The target is DsrE, a bacterial sulfur reduction protein, and the sequence used here may be just one domain of it.

Target sequence: MSGRMGRQTHFTVGWIIADIESALSRRESSVSPADETLHIDVPVELEEVKVVFSVASLTFEGDMPAVLFHLGIVAADATAWQASSHVVAVFHTNAGHVTLDDQAYNANRHVSTGNPYKPVLADLIAKGVHVELCGATARANGWRNADLIPGTRINRNAMARLTQLVQQGYVKISEA

The site is a patch of helices and loops, and the binder facing it is a 112-residue nanobody. Numbering runs sequentially along each chain, not by an antibody scheme.

Starting nanobody: EVQLVESGGGLVQAGGSLRLSCVASGITISNRMMAWYRQPPGNERDWVATIWGFWTLYADSVKGRFTVSRDNAKNTLYLQMNSLEPEDTATYYCWDHGDQIWGQGTLVTVSS

The two are predicted to dock like this:
């Protein structure tokens, strides 16, 4: 009976929402001492999240591709809002390698680590993000479906897919 | 010069626990993609865990047993390993994606 779990909050693995809030706090921890508590002046809450990311190349915040961080934020917000969520990430042009499974990634990038983004993409896919590779990019590089992270889909081509989704009411976000 | 120094490896009985440390110098590890890999005897180096922004991510073989964390004040990455199994026997390496730097490794031996 002593040492009951009820004394402390639950011992749990990191919760995605709590992890995101912690990461955002750390990124904003350089705020002046006079403003130690972050206040959001323009609150947002959506009932539907319907977005497509066009990812032509990687832009980085430190060593993090900004698109991966932004996809995580969008997924966490949709969960927090209990919103209907339709999130698509279309990798194309110079960003296609992000979708490669370990062997193809190593061959393409001349490394031996495997794809360092694979665990992040797998997590995003498990959270309902649709990760797609441009079929024209796949063809140009000789990549087949078996070369991709499981759960990744190859579309006809990025331009046709982005057009289709925007015509279906998706908001398009371009990640450089 | 960026250096990563692992410690905390050793011999432990199956079912036991161990905490590995990776002390970084030459970089500040906050906001960096840091990972643990392991190389079992006679085998390839395998991914174990990643901490990056708000992600803490694990290989299926260690989910629920291992926890990756960092202490920014000590510039140290940790791997808490619980419910250890003989299959966890390996040299464990800390890895920094940003500079593509490995530590020297620390040996973990799990006896049955």
């Amino acid at each position: 009976m002593s040492g009951r779990m009820g004394r402390q909050t639950h011992f749990t693995v990191g919760w995605i929402i709590a992890d995101i809030e912690s990461a955002l706090s750390r990124r904003e921890s350089s705020v002046s001492p006079a403003d130690e508590t972050l206040h959001i002046d323009v609150p947002v809450e959506l009932e539907e999240v319907k977005v497509v990311f066009s990812v032509a190349s990687l832009t980085f915040e430190g060593d993090m591709p900004a698109v991966l961080f932004h996809l995580g934020i969008v997924a966490a917000d949709a969960t927090a809002w209990q919103a209907s969520s339709h999130v698509v990430a279309v990798f194309h042009t110079n960003a296609g390698h992000v979708t490669l499974d370990d062997q193809a990634y190593n061959a393409n990038r001349h490394v031996s680590t495997g794809n360092p983004y694979k665990p992040v993409l797998a997590d995003l896919i498990a959270k309902g993000v649709h990760v797609e590779l441009c079929g024209a990019t796949a063809r140009a590089n000789g990549w087949r479906n078996a070369d991709l992270i499981p759960g990744t889909r190859i579309n006809r081509n990025a331009m046709a897919r982005l057009t289709q989704l925007v015509q279906q009411g998706y908001v398009k976000i371009s990640e450089a | 010069e960026v250096q990563l120094v692992e410690s905390g490896g050793g011999l432990v009985q199956a079912g036991g626990s161990l905490r590995l440390s990776c002390v970084a110098s030459g970089i500040t590890i906050s906001n960096r993609m840091m990972a643990w890999y392991r190389q079992p005897p006679g085998n390839e180096r395998d991914w174990v865990a990643t901490i990056w922004g708000f992600w803490t991510l694990y290989a299926d073989s260690v989910k629920g047993r291992f926890t990756v964390s960092r202490d920014n004040a000590k510039n140290t990455l940790y791997l808490q390993m619980n419910s250890l199994e003989p299959e966890d026997t390996a040299t464990y390496y800390c890895w920094d994606h940003g500079d593509q730097i490995w530590g020297q490794g620390t040996l973990v031996t799990v006896s049955s």

The nanobody's CDR2 loop covers a largely hydrophobic stretch of the target that includes Leu68, Phe69, Pro119 and Val120. CDR1 and CDR3 meet target Asp63 and Pro116, while framework residues reach target Thr113 and Pro119. All structures and binding effects here are computed, and none has been tested by experiment. Each round mutates the running best, initially the starting nanobody.

## Round 1: position 54

We put asparagine in place of Phe54, a CDR2 residue resting against target Phe69 and Gly72. The predicted effect on binding is strongly unfavorable. No reliable bound arrangement emerges, plausibly because a small polar amide cannot replace a ring on a nonpolar surface.

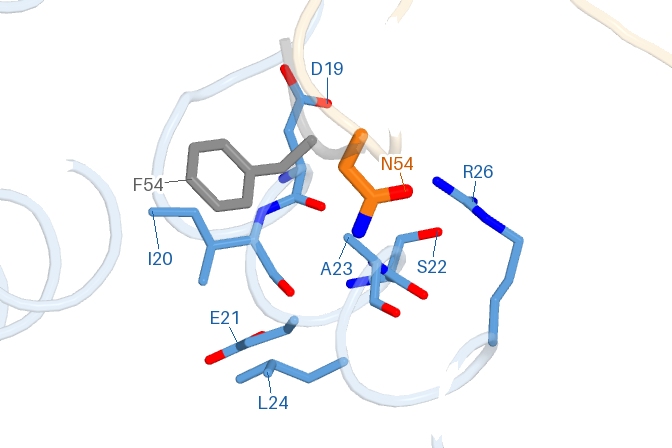
Asparagine in place of Phe54, overlaid on the earlier pose near target Asp19 and Ile20, with the old side chain gray, the new orange and target residues blue. In every panel, a dashed line is a polar contact in that particular model; the text goes by what most predictions agree on, which may be fewer bonds.

## Round 2: position 54

Next comes arginine in place of Phe54, the same partner of target Phe69 and Gly72. We'd expect this variant to bind far more weakly than the running best. Its placement is uncertain. Arginine has ample size, but its charge probably suits this patch poorly.

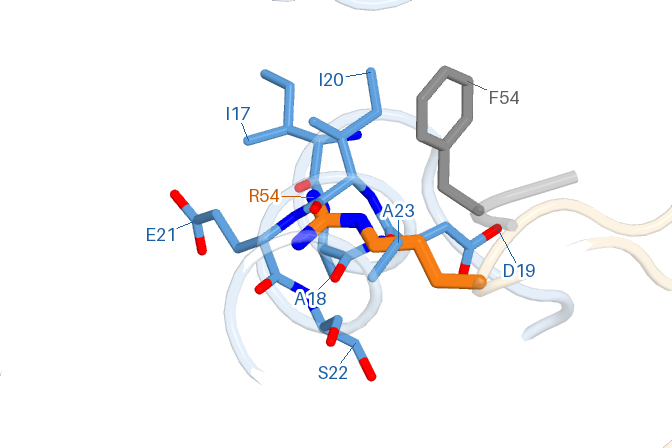
Arginine in place of Phe54, overlaid on the earlier pose near target Asp19, Ile20 and Glu21.

## Round 3: positions 52, 53 and 54

CDR2 takes tyrosine in place of Trp52, leucine in place of Gly53 and valine in place of Phe54. Trp52 hydrogen-bonds to target Asp63 and touches Met64, Gly53 has no steady partner, and Phe54 meets target Phe69 and Gly72. Compared with the running best, the variant shows a large predicted loss of affinity. It finds no dependable pose. Shrinking two aromatic side chains may cost packing, but the mutations cannot be judged separately.

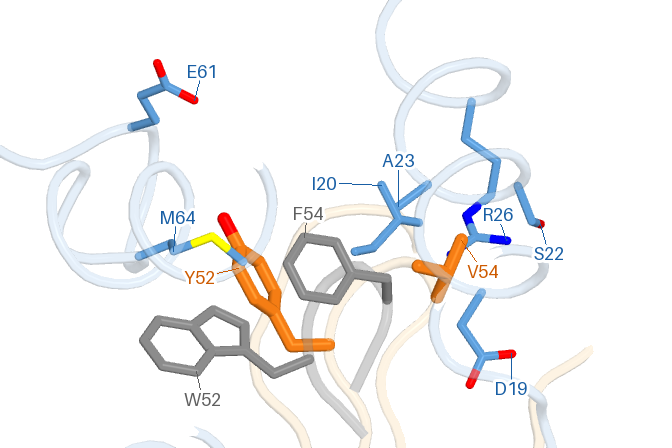
Tyrosine in place of Trp52 and valine in place of Phe54, overlaid on the earlier pose near target Glu61 and Met64.

## Round 4: position 54

Glutamine goes in place of Phe54, the ring against target Phe69 and Gly72. Against the running best, this is predicted to make a poorer binder. The nanobody shifts, and Gln54 holds no steady contact. A polar amide again seems ill suited here, though the contacts don't explain why it costs less than asparagine.

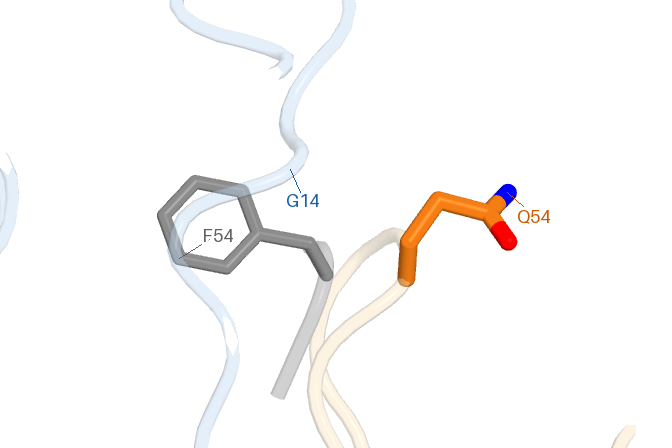
Glutamine in place of Phe54 near target Gly14, with the old binder overlaid on the new pose.

## Round 5: position 32

In CDR1, we try leucine in place of Arg32, which only grazes target Asp63. The computed effect on binding is strongly unfavorable. Leu32 lies against that aspartate, and binder Trp95 loses its contact with target Pro116. A hydrocarbon probably makes a worse neighbor for a carboxylate than a positive side chain does.

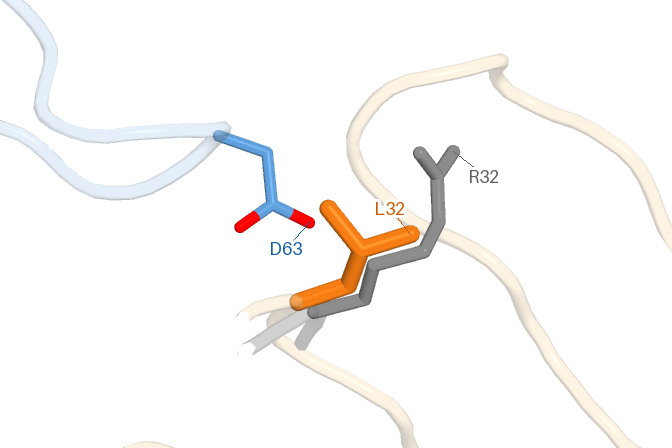
Leucine in place of Arg32, beside target Asp63.

## Round 6: positions 54, 56 and 57

This round combines arginine in place of Phe54, valine in place of Thr56 and glutamine in place of Leu57. Phe54 touches target Phe69 and Gly72, Thr56 has no regular contact, and Leu57 covers target Pro119, Val120 and Asp123. We'd expect much weaker binding than the running best's. No convincing complex forms. Arg54 is damaging alone, so we learn little about the other two.

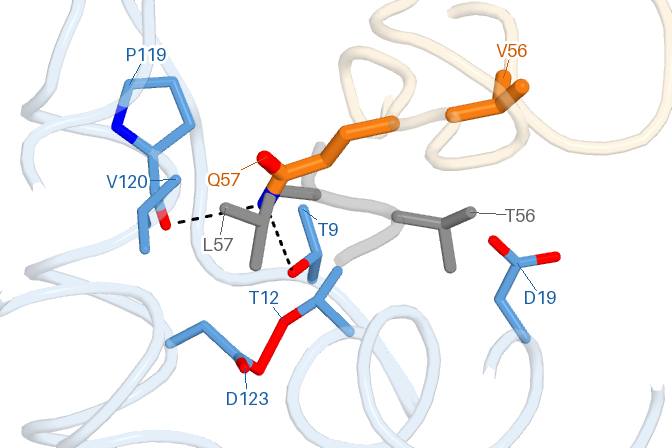
Glutamine in place of Leu57 and valine in place of Thr56, with target Pro119, Val120 and Asp123.

## Round 7: positions 31, 54 and 97

We introduce glycine in place of Asn31, lysine in place of Phe54 and tyrosine in place of His97. Asn31 brushes target Asp63, Phe54 meets target Phe69 and Gly72, and His97, in CDR3, rests on target Pro116 and Tyr117. Modeled affinity falls far below the running best's. The pose is unresolved. Lysine may share arginine's difficulty at position 54, although it is not tested alone.

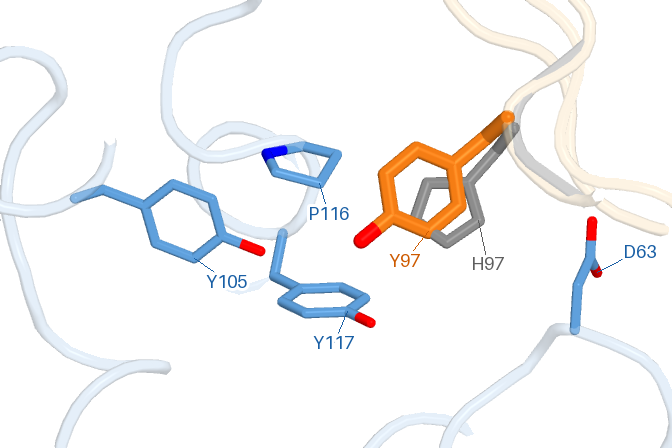
Tyrosine in place of His97, overlaid on the earlier pose near target Asp63, Pro116 and Tyr117.

## Round 8: positions 31, 55 and 97

Here we have leucine in place of Asn31, tyrosine in place of Trp55 and lysine in place of His97. Asn31 skims target Asp63, and His97 contacts target Pro116 and Tyr117. Trp55 spans target Leu68, Phe69, Gly72 and Val120 and hydrogen-bonds to Asp123. The set is predicted to make a much poorer binder than the running best. With no trustworthy pose, losing the broad indole ring is only one possible cause.

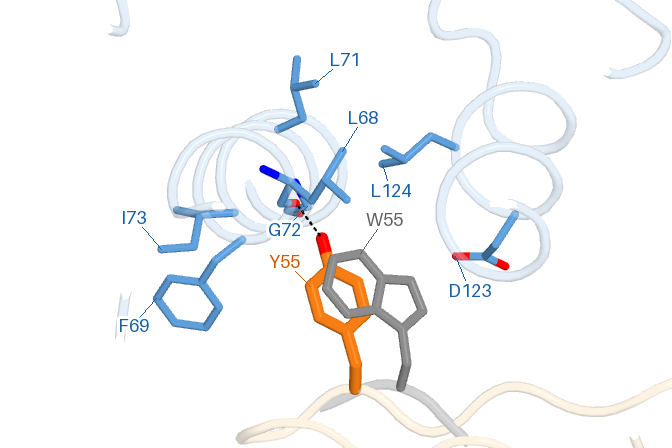
Tyrosine in place of Trp55, with target Leu68, Phe69, Gly72 and Asp123.

## Round 9: position 54

Tyrosine in place of Phe54 adds a hydroxyl to the ring facing target Phe69 and Gly72. The predicted effect on binding is strongly unfavorable. Tyr54 keeps only the Phe69 contact. The hydroxyl may be awkward to accommodate, but that small contact change hardly explains so large a penalty.

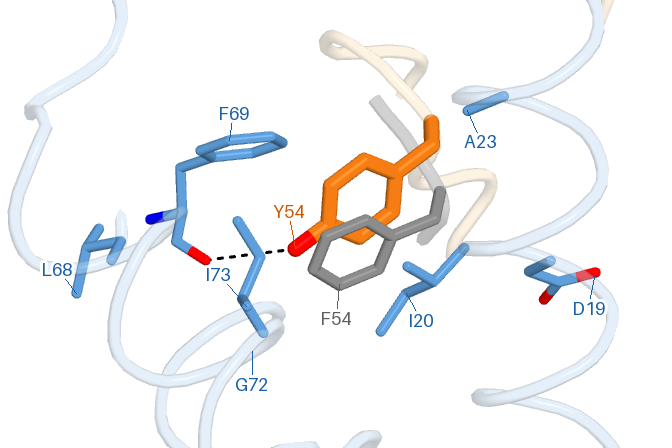
Tyrosine in place of Phe54, with target Leu68, Phe69 and Gly72.

## Round 10: position 57

We put isoleucine in place of Leu57, which lies over target Pro119, Val120 and Asp123. We'd expect binding far weaker than the running best's. The variant settles into no clear pose. Since these side chains are isomers, shape is the likely issue: isoleucine branches closer to the backbone.

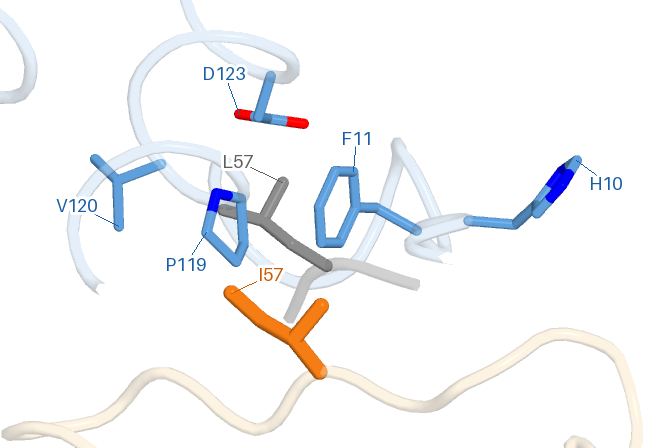
Isoleucine in place of Leu57, with target Pro119, Val120 and Asp123.

## Round 11: positions 32, 54 and 95

The mutations are alanine in place of Arg32, tyrosine in place of Phe54 and methionine in place of Trp95. Arg32 grazes target Asp63, Phe54 meets target Phe69 and Gly72, and Trp95, in CDR3, covers target Thr113 and Pro116. Relative to the running best, computed affinity drops sharply. No reliable placement is found, and Tyr54 could account for the loss by itself.

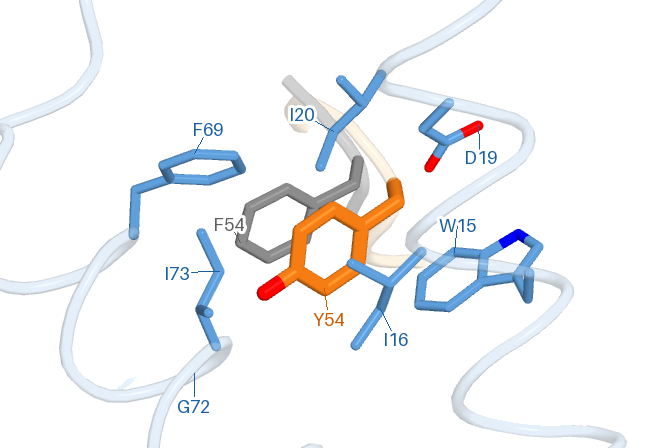
Tyrosine in place of Phe54, with target Phe69, Gly72 and Ile73.

## Round 12: positions 53, 55 and 97

We try lysine in place of Gly53, leucine in place of Trp55 and tyrosine in place of His97. Gly53 lacks a steady partner, Trp55 reaches target Leu68, Phe69, Gly72, Val120 and Asp123, and His97 touches target Pro116 and Tyr117. The predicted result is a far poorer binder than the running best. Its pose is uncertain. As in round 8, Trp55 and His97 change together, so either could matter, as could the lysine.

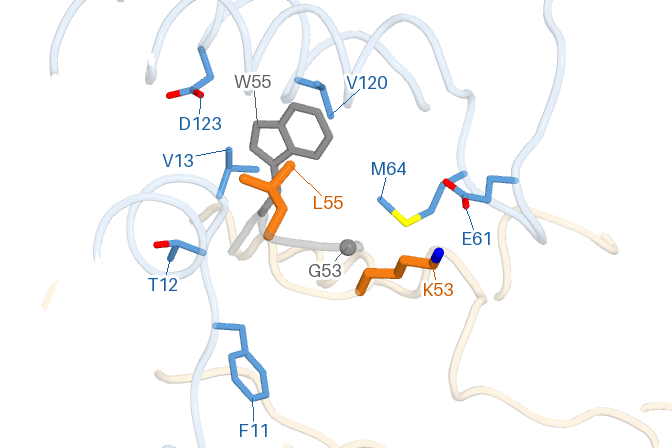
Leucine in place of Trp55 and lysine in place of Gly53, with target Glu61, Met64, Val120 and Asp123.

## Round 13: positions 53, 54 and 57

CDR2 receives arginine in place of Gly53, tryptophan in place of Phe54 and phenylalanine in place of Leu57. Gly53 has no regular contact, Phe54 meets target Phe69 and Gly72, and Leu57 covers target Pro119, Val120 and Asp123. The predicted effect on binding is favorable, and all three mutations enter the running best.

In a shifted pose, Arg53 lies against target Glu61 and forms a salt bridge with it. Trp54 rests on target Phe69, Phe57 keeps the leucine's partners, and binder Trp55 loses its hydrogen bond to target Asp123. The charge pair and larger rings plausibly outweigh that loss, but no single mutation can take the credit.

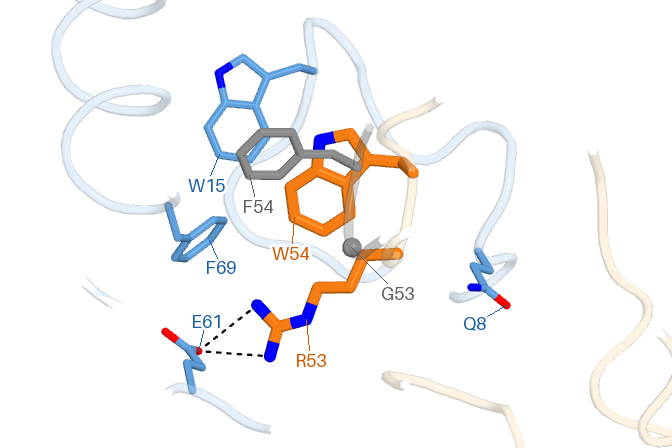
Tryptophan in place of Phe54 and arginine in place of Gly53 near target Glu61 and Phe69, with the old binder overlaid on the new pose.

## Round 14: positions 31, 53 and 100

Now we put glycine in place of Asn31, leucine in place of Arg53 and histidine in place of Gln100. Asn31 brushes target Asp63, Arg53 pairs with target Glu61, and Gln100, in CDR3, skims target Val111. We'd expect much weaker binding than the running best's. The binder moves: Gly31 still brushes target Asp63, His100 has no steady partner, and Leu53 meets target Met64 and Phe69. The lost salt bridge is a likely contributor, though it is not isolated.

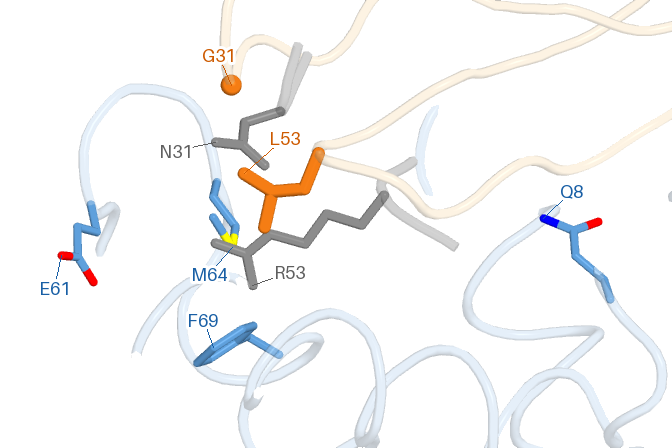
Leucine in place of Arg53 and glycine in place of Asn31, with target Glu61, Met64 and Phe69.

## Round 15: position 100

This round tests only histidine in place of Gln100, which just reaches target Val111. Predicted affinity is about the same as the running best's, and the mutation is not kept. The pose shifts, and His100 makes no lasting contact. This position seems peripheral, which points to position 31 or 53 for the loss in round 14.

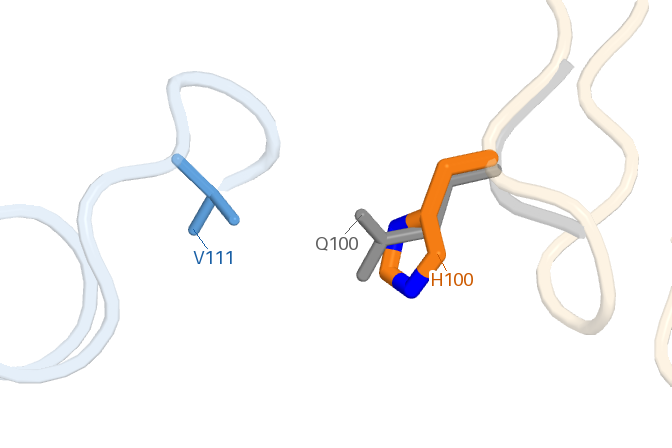
Histidine in place of Gln100, near target Val111.

## Round 16: position 33

In CDR1, tyrosine goes in place of Met33, which now touches target Met64 and Tyr117 and hydrogen-bonds through its backbone to Asp63. This is predicted to make a better binder than the running best, and it is carried forward.

Tyr33 keeps the backbone bond, rests on target Met64 and Pro116, and adds a hydrogen bond to the Pro116 backbone. Tyrosine probably suits this spot because it offers both a ring for packing and a hydroxyl for bonding. As the pose adjusts, binder Arg32 settles against target Asp63, and binder Trp52 gains target Leu68 and Val120. In exchange, binder His97 and Gly98 lose hydrogen bonds to target Tyr117 and Asp63 respectively, and binder Arg53 keeps its salt bridge but no longer packs against target Glu61.

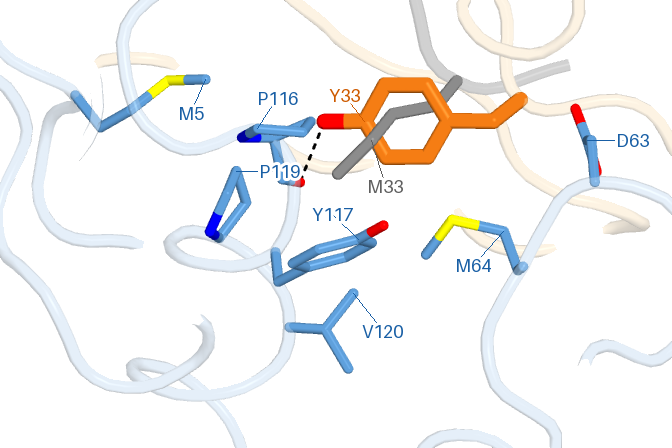
Tyrosine in place of Met33, with target Asp63, Met64, Pro116 and Tyr117.

## Round 17: positions 32, 33 and 58

We combine isoleucine in place of Arg32, glycine in place of Tyr33 and histidine in place of Tyr58. Arg32 lies against target Asp63, Tyr33 engages target Asp63, Met64 and Pro116, and Tyr58, in CDR2, grazes target Gln8. The computed effect on binding is strongly unfavorable.

In the altered pose, Ile32 contacts target Asp63, Gly33 retains only the backbone bond, and His58 brushes target Val13. Binder Trp95 leaves target Pro116, and binder His97 loses a hydrogen bond to target Asp63 while binder Gly98 regains one. Both the missing ring and a hydrocarbon beside the aspartate may contribute.

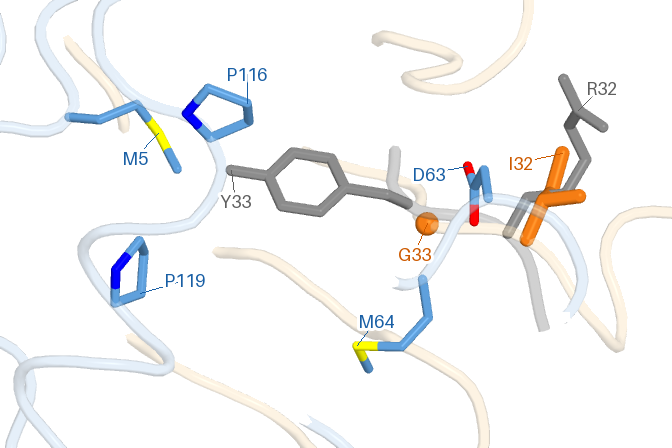
Glycine in place of Tyr33 and isoleucine in place of Arg32, with target Asp63, Met64 and Pro116.

## Round 18: positions 33, 53 and 57

We put threonine in place of Tyr33, leucine in place of Arg53 and leucine in place of Phe57. Tyr33 contacts target Asp63, Met64 and Pro116, Arg53 meets target Glu61 and Phe69, and Phe57 covers target Pro119, Val120 and Asp123. We'd expect binding far weaker than the running best's. No credible pose results, perhaps because two rings and a salt bridge disappear together.

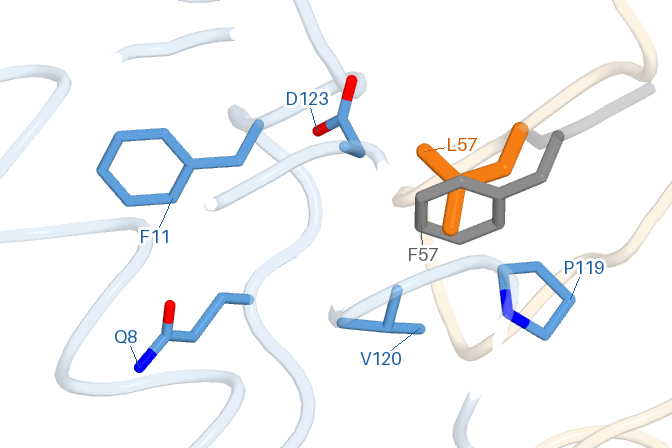
Leucine in place of Phe57, with target Pro119, Val120 and Asp123.

## What this target wants

The best design overall comes from round 16 and carries Tyr33, Arg53, Trp54 and Phe57. Its modeled interface is confident, and it is predicted to bind far better than the starting nanobody.

Final sequence: EVQLVESGGGLVQAGGSLRLSCVASGITISNRYMAWYRQPPGNERDWVATIWRWWTFYADSVKGRFTVSRDNAKNTLYLQMNSLEPEDTATYYCWDHGDQIWGQGTLVTVSS

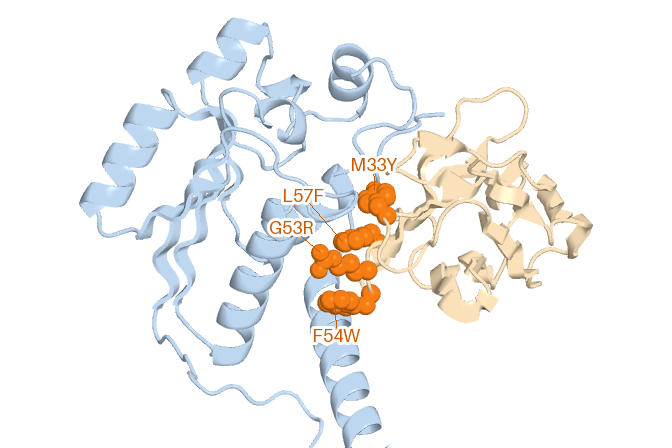
The final complex, with the target pale blue, the binder pale orange and side chains that differ from the start as orange spheres.

The predictions favor large aromatic side chains across CDR2: Trp52, Trp54 and Trp55 around target Phe69, and Phe57 over target Pro119 and Val120. They also favor arginines at binder positions 32 and 53, facing target Asp63 and Glu61. The clearest single gain is Tyr33, which both packs and hydrogen-bonds at target Pro116. Binder Tyr37, Trp47, Trp95, His97 and Trp102 complete the interface from target Thr113 to Pro119, though their individual contributions are untested.

On the starting design, the predictions argue against amides, arginine or even tyrosine at binder position 54, isoleucine at 57 and leucine at 32. Overall, they favor well-fitting rings on the nonpolar surface, with positive charge placed beside target Glu61 and Asp63.